Student: An arginine on a loop of the target, beside a patch of leucine and valine side chains, marks this site. The target is a C-type lectin domain-containing protein from Percomorphaceae, possibly just one domain, and the design is a 70-residue minibinder.

Target: MEQTSRRILLLLSLSATFAKYVYINEGKSWTNAQGYCREHYTDLAPVSHEYDFKRVQLVPGTTAKYLWIGLVRNSTDHEKWTWSGGGQVSTFFWNENQPGNGPEDGHGQIRDNKWHNAMGTDESTFLCYKAVVVRVRKTWEEALEHCREHHGDLASVASDTETLLMRKELGKDKTTARVWTGLRFLAGDWLWVDRQPLSYEAWGPGGRPECPQVSRKCGVLRVTGGNDGEWEAFDCAERLHFICY

Starting design: MILEVDEEEFEFLKEAGEAVVGDLGNSPKVDEERKERLREILRKNGKEDVSLLDAILELMDLYLLYKRSQ

Predicted starting complex, target first:
């Protein structure tokens, strides 16, 4: 007797991993690329995690191209670098023999999963970072569904720079005091639903909840109250504004 | 990823996804049993390289899609 079950589970979440980044296939100087990203999206992208390089590889048209990213040499200490969206660079992904020591080569590009520096007046295609604040109150599950239907995913927060970029978008208009992110406690672990590794953490006082209460297994970013940018476990059924990308 | 499952495996995936999302029956022992069963299904399908974390996220995603289709 032959038992046959024909279930094919097609998982679609990986196809949305490029939503954080928008590739612009137009040659612009670094400054003009920054202006473009700030006008149309959020900013030139901070690409500073191995997983984020994987996300860039999934964006059609980026293979074997130099792309401007938000990387810029510090104006007062040429050994230091900063992100366009704010924050000093602390983890580096330079290719072999990079960065070059030329004083004019003060802006960063990505190619083949590594950083390169170049003269900012050179024209290059580039990568914008996109965060979208949705100002409609939804439960966490409804917010996730909305982001995946209309955007890419419920956003992860992977660095101080990404926190600053999200706060920039949050500050454009009023929000709820807390906003949903993709932070979720599932099967005994906190994780990002977009599969960003949970290596950066910005929990508020008390630290990471190791055993969150049954209803409080979804993560928010605090917007107001002096603790802006801190994470908190929150009741998943609450209706809040949220961040997609 | 694409999984080929029999009816019993499909019912397990549905029940486990509901429990993960709905936060029902989440004792450490039950969580570990579900994780081991999920690992077996992945192994049977040649998906040993998929991390358990990614698999749990896929399970959540599949449940949410299934719920919406009802």
């Amino acid at each position: 007797m032959e038992q046959t079950s024909r279930r094919i589970l097609l998982l679609l979440s990986l196809s949305a991993t490029f939503a954080k980044y928008v590739y612009i296939n137009e040659g612009k100087s670094w400054t003009n690329a920054q202006g473009y990203c700030r006008e149309h999206y959020t900013d030139l992208a901070p690409v500073s995690h191995e997983y984020d390089f994987k996300r860039v590889q999934l964006v059609p048209g980026t293979t074997a191209k130099y792309l401007w990213i938000g990387l810029v040499r510090n104006s007062t200490d040429h050994e230091k670098w900063t992100w366009s969206g704010g924050g000093q660079v602390s983890t580096f992904f330079w290719n072999e023999n990079q960065p070059g020591n030329g004083p004019e080569d003060g802006h960063g590009q990505i190619r083949d999963n590594k950083w390169h520096n170049a003269m900012g007046t050179d024209e290059s295609t580039f990568l914008c970072y996109k965060a979208v604040v949705v100002r409609v109150r939804k439960t966490w599950e409804e917010a996730l569904e909305h982001c995946r239907e209309h955007h890419g995913d419920l956003a992860s927060v992977a660095s101080d720079t990404e926190t600053l970029l999200m706060r920039k978008e949050l500050g454009k208009d009023k929000t709820t005091a807390r906003v949903w992110t993709g932070l979720r406690f599932l099967a005994g672990d906190w994780l990002w639903v977009d599969r960003q590794p949970l290596s950066y953490e910005a929990w508020g006082p008390g630290g990471r909840p190791e055993c969150p209460q049954v209803s409080r297994k979804c993560g928010v970013l605090r917007v107001t109250g002096g603790n802006d940018g801190e994470w908190e476990a929150f009741d998943c059924a609450e209706r809040l504004h949220f961040i997609c990308y | 990823m694409i999984l080929e499952v029999d009816e019993e495996e499909f019912e397990f995936l549905k029940e486990a996804g509901e429990a993960v999302v709905g936060d029902l029956g989440n004792s450490p022992k039950v969580d570990e049993e579900r994780k081991e069963r999920l690992r077996e299904i992945l192994r049977k399908n040649g998906k040993e390289d998929v991390s358990l974390l990614d698999a749990i996220l896929e399970l959540m995603d599949l449940y949410l899609l299934y719920k919406r289709s009802q």

How do they meet?

Tutor: The structures and outcomes here are all computed, so every statement about binding is a prediction rather than a measurement. That arginine is Arg195. The binder's third helix lies against it and the target's Leu186, Leu191 and Val193, reaching on to Glu141, Glu145 and Arg148. The binder's opening strand pairs with the target's N-terminal segment.

Student: The binder's Glu58 forms a salt bridge with that arginine. What does E58I do?

Tutor: The variant is predicted to bind more tightly and becomes the best design so far. Ile58 rests against the target's Leu14, and the binder shifts, bringing its Met1 against the target's Leu12 and Leu14 while its Asp61 also loses a bridge to Arg195. Nonpolar contact with this leucine-rich stretch may be worth more than the lost charge pairs.

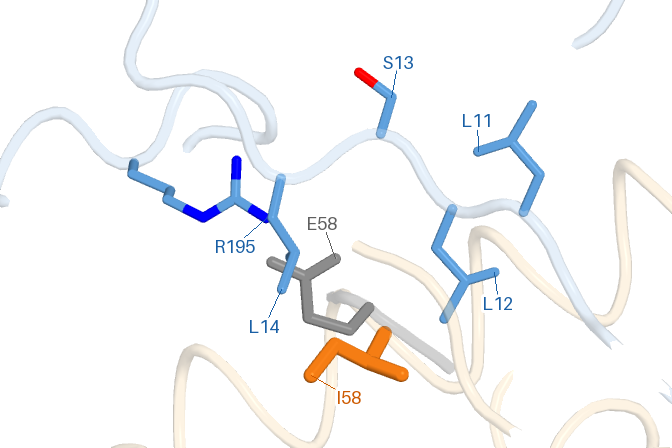
E58I near the target's Leu12, Leu14 and Arg195, with the old side chain gray, the new one orange and target residues blue. Only one of the repeated predictions is pictured each time, with dashes for its possible hydrogen bonds; only those that persist from model to model count as bonds in the text.

Student: In that design, neither Asp31 in the binder's second helix nor Lys47 in a binder loop keeps a steady contact with the target. What about D31I/K47V?

Tutor: The predicted effect is positive, and both replacements carry forward. Ile31 meets the target's Ala187, and Val47 grazes its Leu14. The pose moves again, and the binder's Met1 and Leu3 now make backbone hydrogen bonds with the target's Leu10 and Ile8. Added nonpolar contact may help, but neither replacement can be credited alone.

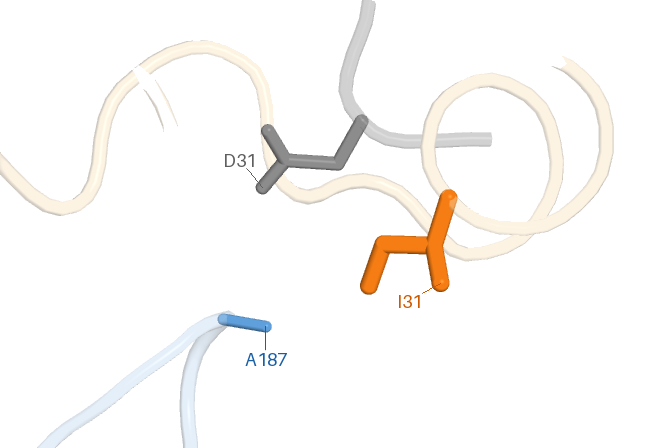
D31I beside the target's Ala187.

Student: Leu52, in the binder's third helix, also lacks a lasting partner on the target. How does L52D fare?

Tutor: It is expected to enhance affinity, so it stays. Asp52 has no steady partner either, and the binder loses some contact with the target's Phe185 and Ala187, so the interface doesn't explain the gain. Aspartate often suits the beginning of a helix, which might help the binder's own fold.

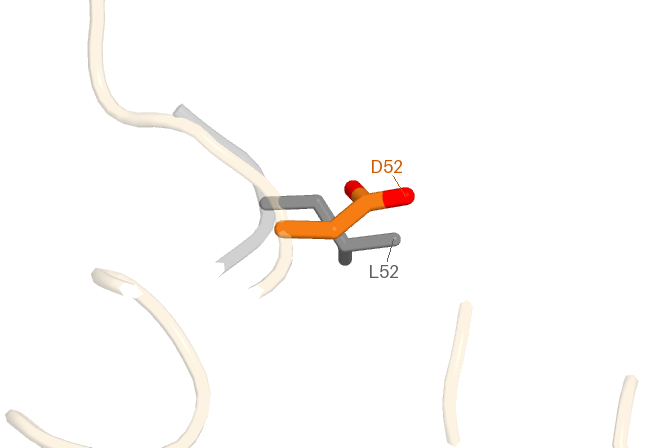
L52D, with no target residue near enough to be drawn.

Student: On the binder's strand, Glu4 lies against the target's Arg7 and forms a salt bridge with it. What happens with E4W?

Tutor: Predicted binding is about the same, and Glu4 is retained. Trp4 still lies against Arg7. An aromatic ring can sit favorably against arginine, perhaps making up for the missing bridge.

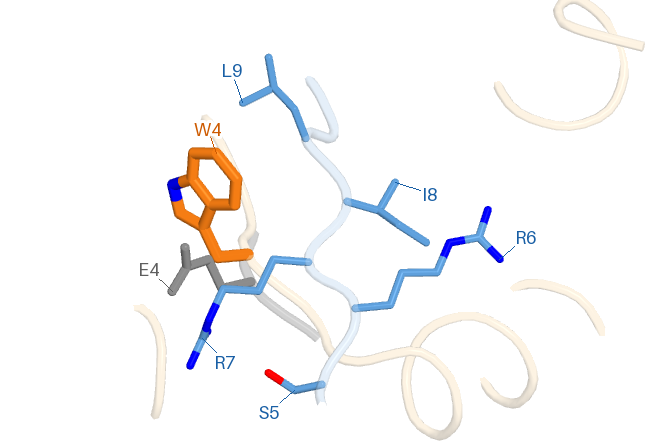
E4W alongside the target's strand from Ser5 to Leu9, including Arg7.

Student: The binder's Leu53, in the third helix, touches the target's Leu191 and Arg195. And L53A?

Tutor: That replacement is predicted to strengthen binding and joins the best design so far. Ala53 only skims Leu191, but the binder's Ile56 now reaches that leucine, and its Met60 reaches the target's Val193. A smaller side chain may let the helix settle better on the hydrophobic patch.

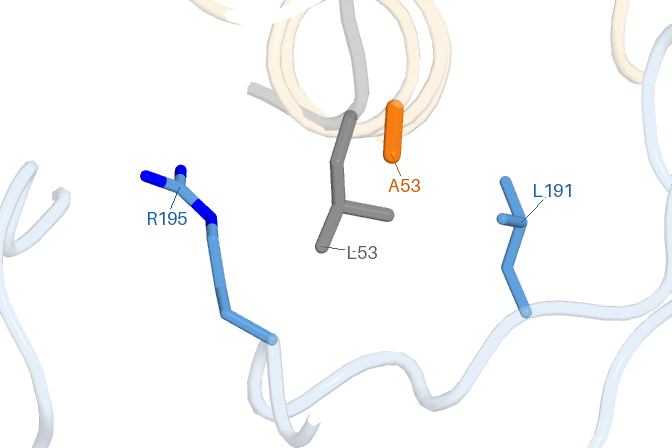
L53A with the target's Leu191 and Arg195.

Student: The binder's strand residue Asp6 brushes the target's Thr4 and Ser5, while Met60 sits on the target's Leu186 and Val193. What comes of D6H/M60I?

Tutor: This variant is predicted to bind much more weakly and is set aside. His6 remains peripheral. Ile60 keeps Leu186 but loses Val193, and the binder's Ile56 comes off the target's Leu191. The shorter, branched isoleucine may fit the patch less well than flexible methionine, though His6 could share the blame.

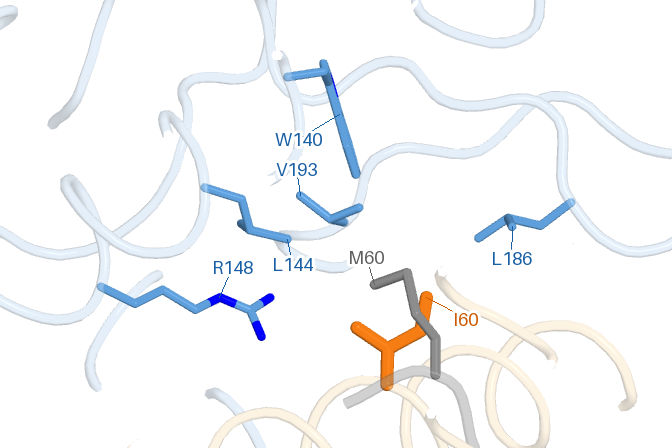
M60I among the target's Trp140, Leu144, Arg148, Leu186 and Val193.

Student: Asp23, in a binder loop, makes a salt bridge with the target's Lys217. What does D23N do?

Tutor: Expected affinity is essentially unchanged, so Asp23 stays. Asn23 still touches Lys217 and makes hydrogen bonds to the target's backbone at Phe185 and Ala187. Its amide can donate hydrogen bonds, which plausibly offsets the lost charge.

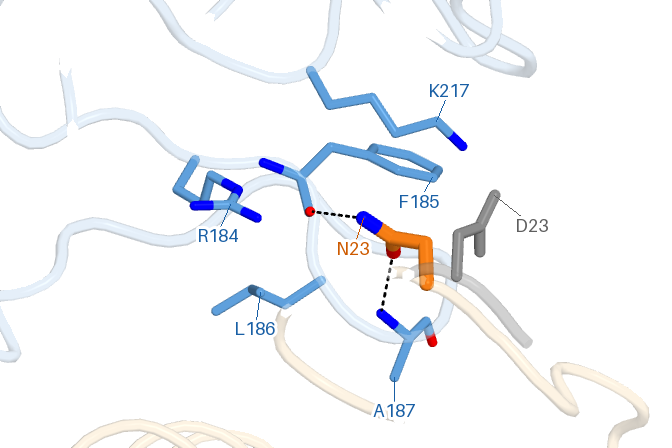
D23N near the target's Phe185, Ala187 and Lys217.

Student: The binder's Ile2 touches the target's Arg7, and its Leu57, in the third helix, nestles among the target's Leu191, Val193 and Arg195. How about I2W/L57S?

Tutor: The predicted effect is strongly negative, and neither replacement is kept. Trp2 spreads over the target's Arg7, Ile8 and Leu9. Ser57 bonds to the target's Arg148 through hydrogen bonds and still touches Arg195, but leaves Leu191 and Val193. The binder's Val20 and Ile56 also lose hydrophobic contacts. Uncovering the patch is a likely cause, although this pair cannot separate the two replacements.

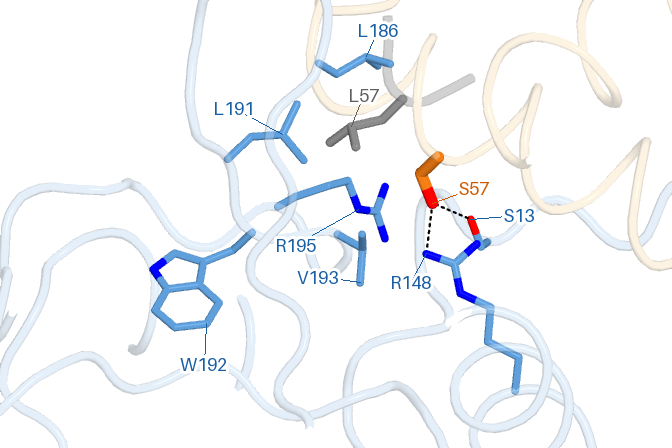
L57S with the target's Arg148, Leu191, Val193 and Arg195.

Student: Suppose that same leucine, with those same partners, is replaced on its own, as L57K?

Tutor: That is expected to reduce affinity sharply, so Leu57 remains. Lys57 touches the target's Leu191 and Arg195 and makes a hydrogen bond to its Trp192 backbone, but loses Val193. It also puts a positive charge near an arginine. Both serine and lysine gain hydrogen bonds here in variants that fare poorly, suggesting that this position needs nonpolar bulk.

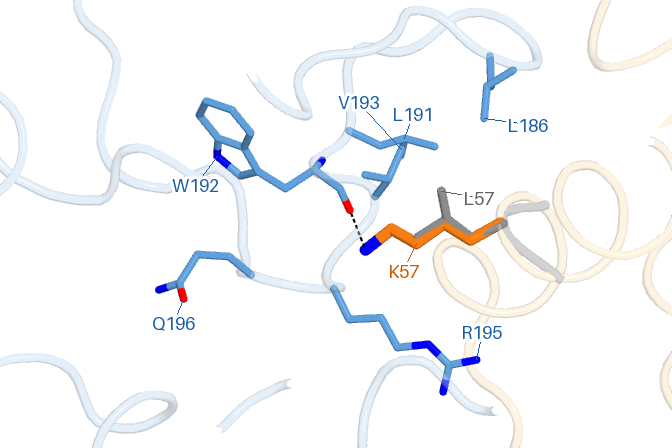
L57K beside the target's Leu191, Trp192, Val193 and Arg195.

Student: The binder's Ala53 lightly contacts the target's Leu191, and its Ile58 now leans on the target's Leu12. What follows from A53S/I58P?

Tutor: Together they are predicted to weaken binding greatly, and both are dropped. Ser53 just reaches the target's Arg195, Pro58 still meets Leu12, and the strands gain backbone hydrogen bonds, so the contacts offer little explanation. Proline lacks the backbone amide hydrogen a helix relies on and may distort this one, though a cost from serine cannot be excluded.

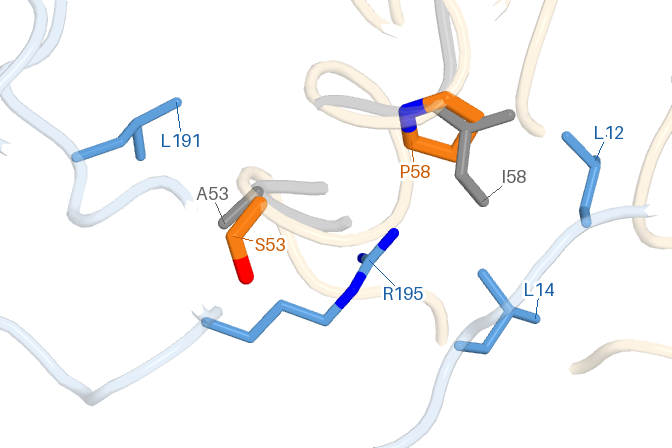
A53S/I58P with the target's Leu12, Leu14, Leu191 and Arg195.

Student: Further along that helix, Asp61 forms a salt bridge with the target's Arg148. What is the effect of D61R?

Tutor: The variant is predicted to bind more weakly, so Asp61 is kept. Arg61 still contacts Arg148, but now two positive charges sit close together. Repulsion in place of attraction probably accounts for the loss.

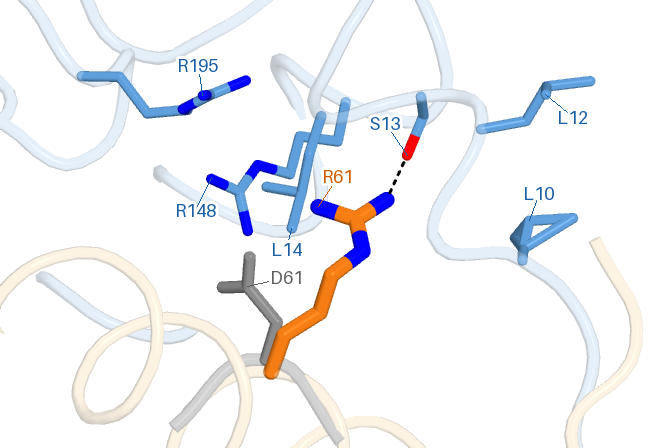
D61R near the target's Ser13, Arg148 and Arg195.

Student: In the best design so far, Asp54 has only a glancing contact with the target's Arg195. What about D54P?

Tutor: The predicted effect is negative, and the replacement is not carried forward. Pro54 holds no steady contact with the target. Removing a negative charge near Arg195 may matter, or proline may strain this part of the binder's third helix.

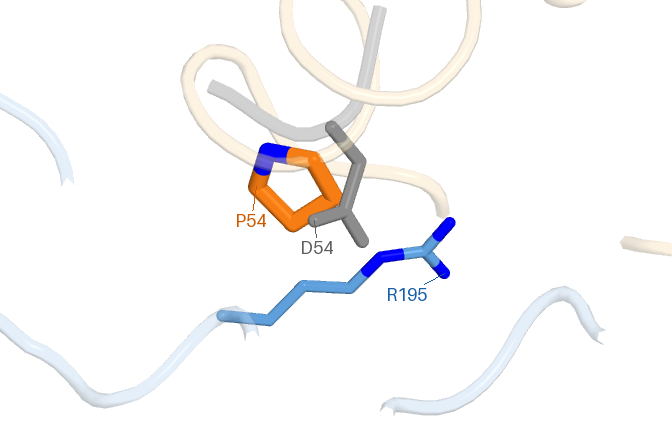
D54P and the target's Arg195.

Student: Back on the binder's strand, Ile2 rests against the target's Arg7. How does I2K compare?

Tutor: There is little difference in predicted binding, and Ile2 stays. Lys2 contacts the target's Leu9 instead, and the binder's Met1 and Leu3 gain backbone hydrogen bonds to the target's Leu12 and Leu10. Pairing through the backbone may make this side chain less critical.

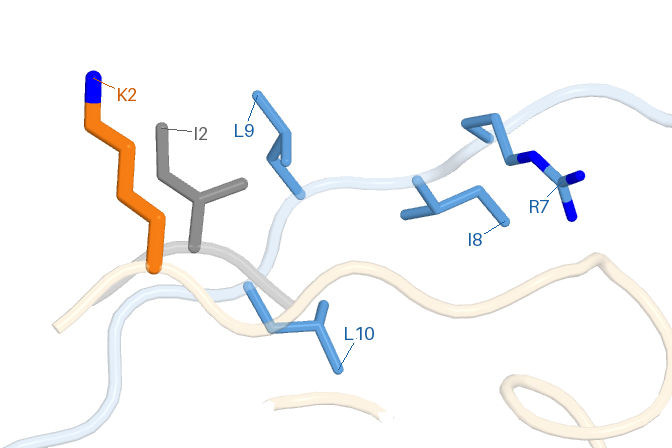
I2K alongside the target's Arg7, Ile8, Leu9 and Leu10.

Student: And I58L, where the binder's isoleucine touches the target's Leu12?

Tutor: Expected affinity holds about level, so Ile58 is retained. Leu58 meets the target's Leu10 instead. With several target leucines nearby, either side chain seems able to find a nonpolar partner.

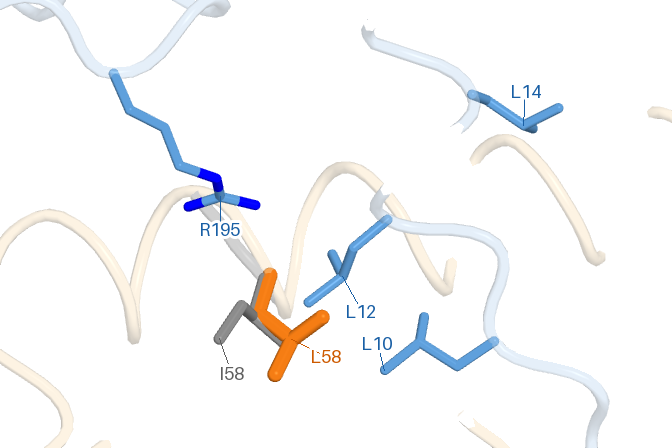
I58L among the target's Leu10, Leu12, Leu14 and Arg195.

Student: Val20, in the binder's first helix, touches the target's Leu186, and the binder's Asp23 pairs with the target's Lys217. What does V20W/D23V do?

Tutor: It is predicted to bind far more weakly and is discarded. Trp20 lies against the target's Ala187 rather than Leu186, and Val23 has no stable partner. Tryptophan may be too large here, and valine offers neither aspartate's charge nor asparagine's side-chain hydrogen bonds. Either or both could be responsible.

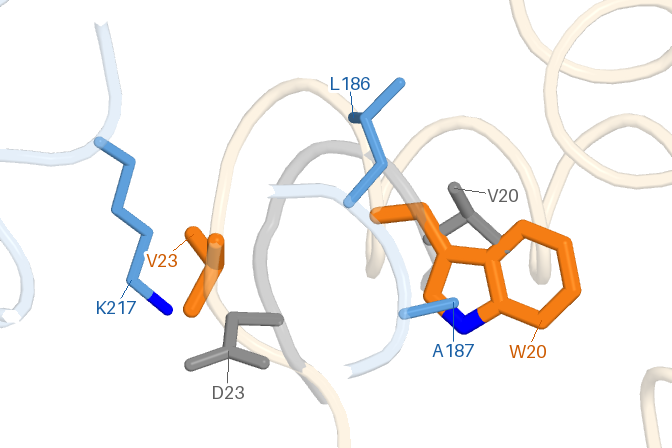
V20W/D23V with the target's Leu186, Ala187 and Lys217.

Student: Which design ranks highest overall?

Tutor: The one carrying D31I/K47V/L52D/L53A/E58I. It is predicted to bind far more tightly than the starting design, and its interface is modelled with confidence.

Final design: MILEVDEEEFEFLKEAGEAVVGDLGNSPKVIEERKERLREILRKNGVEDVSDADAILILMDLYLLYKRSQ

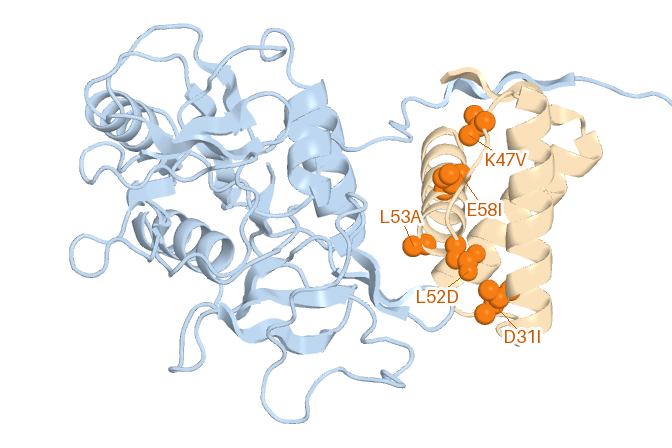
The whole final complex, with the target pale blue, the binder pale orange and the side chains of D31I/K47V/L52D/L53A/E58I as orange spheres.

Student: So what does this target want from a binder?

Tutor: The predictions favor a helix that covers the target's Leu186, Leu191 and Val193 with nonpolar side chains, here the binder's Ile56, Leu57 and Met60, with a small alanine at 53 and Val20 alongside. They favor isoleucine or leucine at binder position 58, facing the target's N-terminal leucines, and aspartate at 52, off the interface. The binder's Ile31 and Val47 are supported only as a pair.

Around that core, the favored design matches charges. The binder's Asp61 faces the target's Arg148, and its Lys67 and Arg68, which no variant tests, face the target's Glu141 and Glu145. Its opening strand pairs with the target's backbone and tolerates lysine at 2 or tryptophan at 4, while loop position 23 accepts aspartate or asparagine.

The predictions disfavor lysine at binder position 57, arginine at 61 and proline at 54. Serine at 57, proline at 58, isoleucine at 60, tryptophan at 20 and valine at 23 also call for caution, though each appears only alongside another replacement.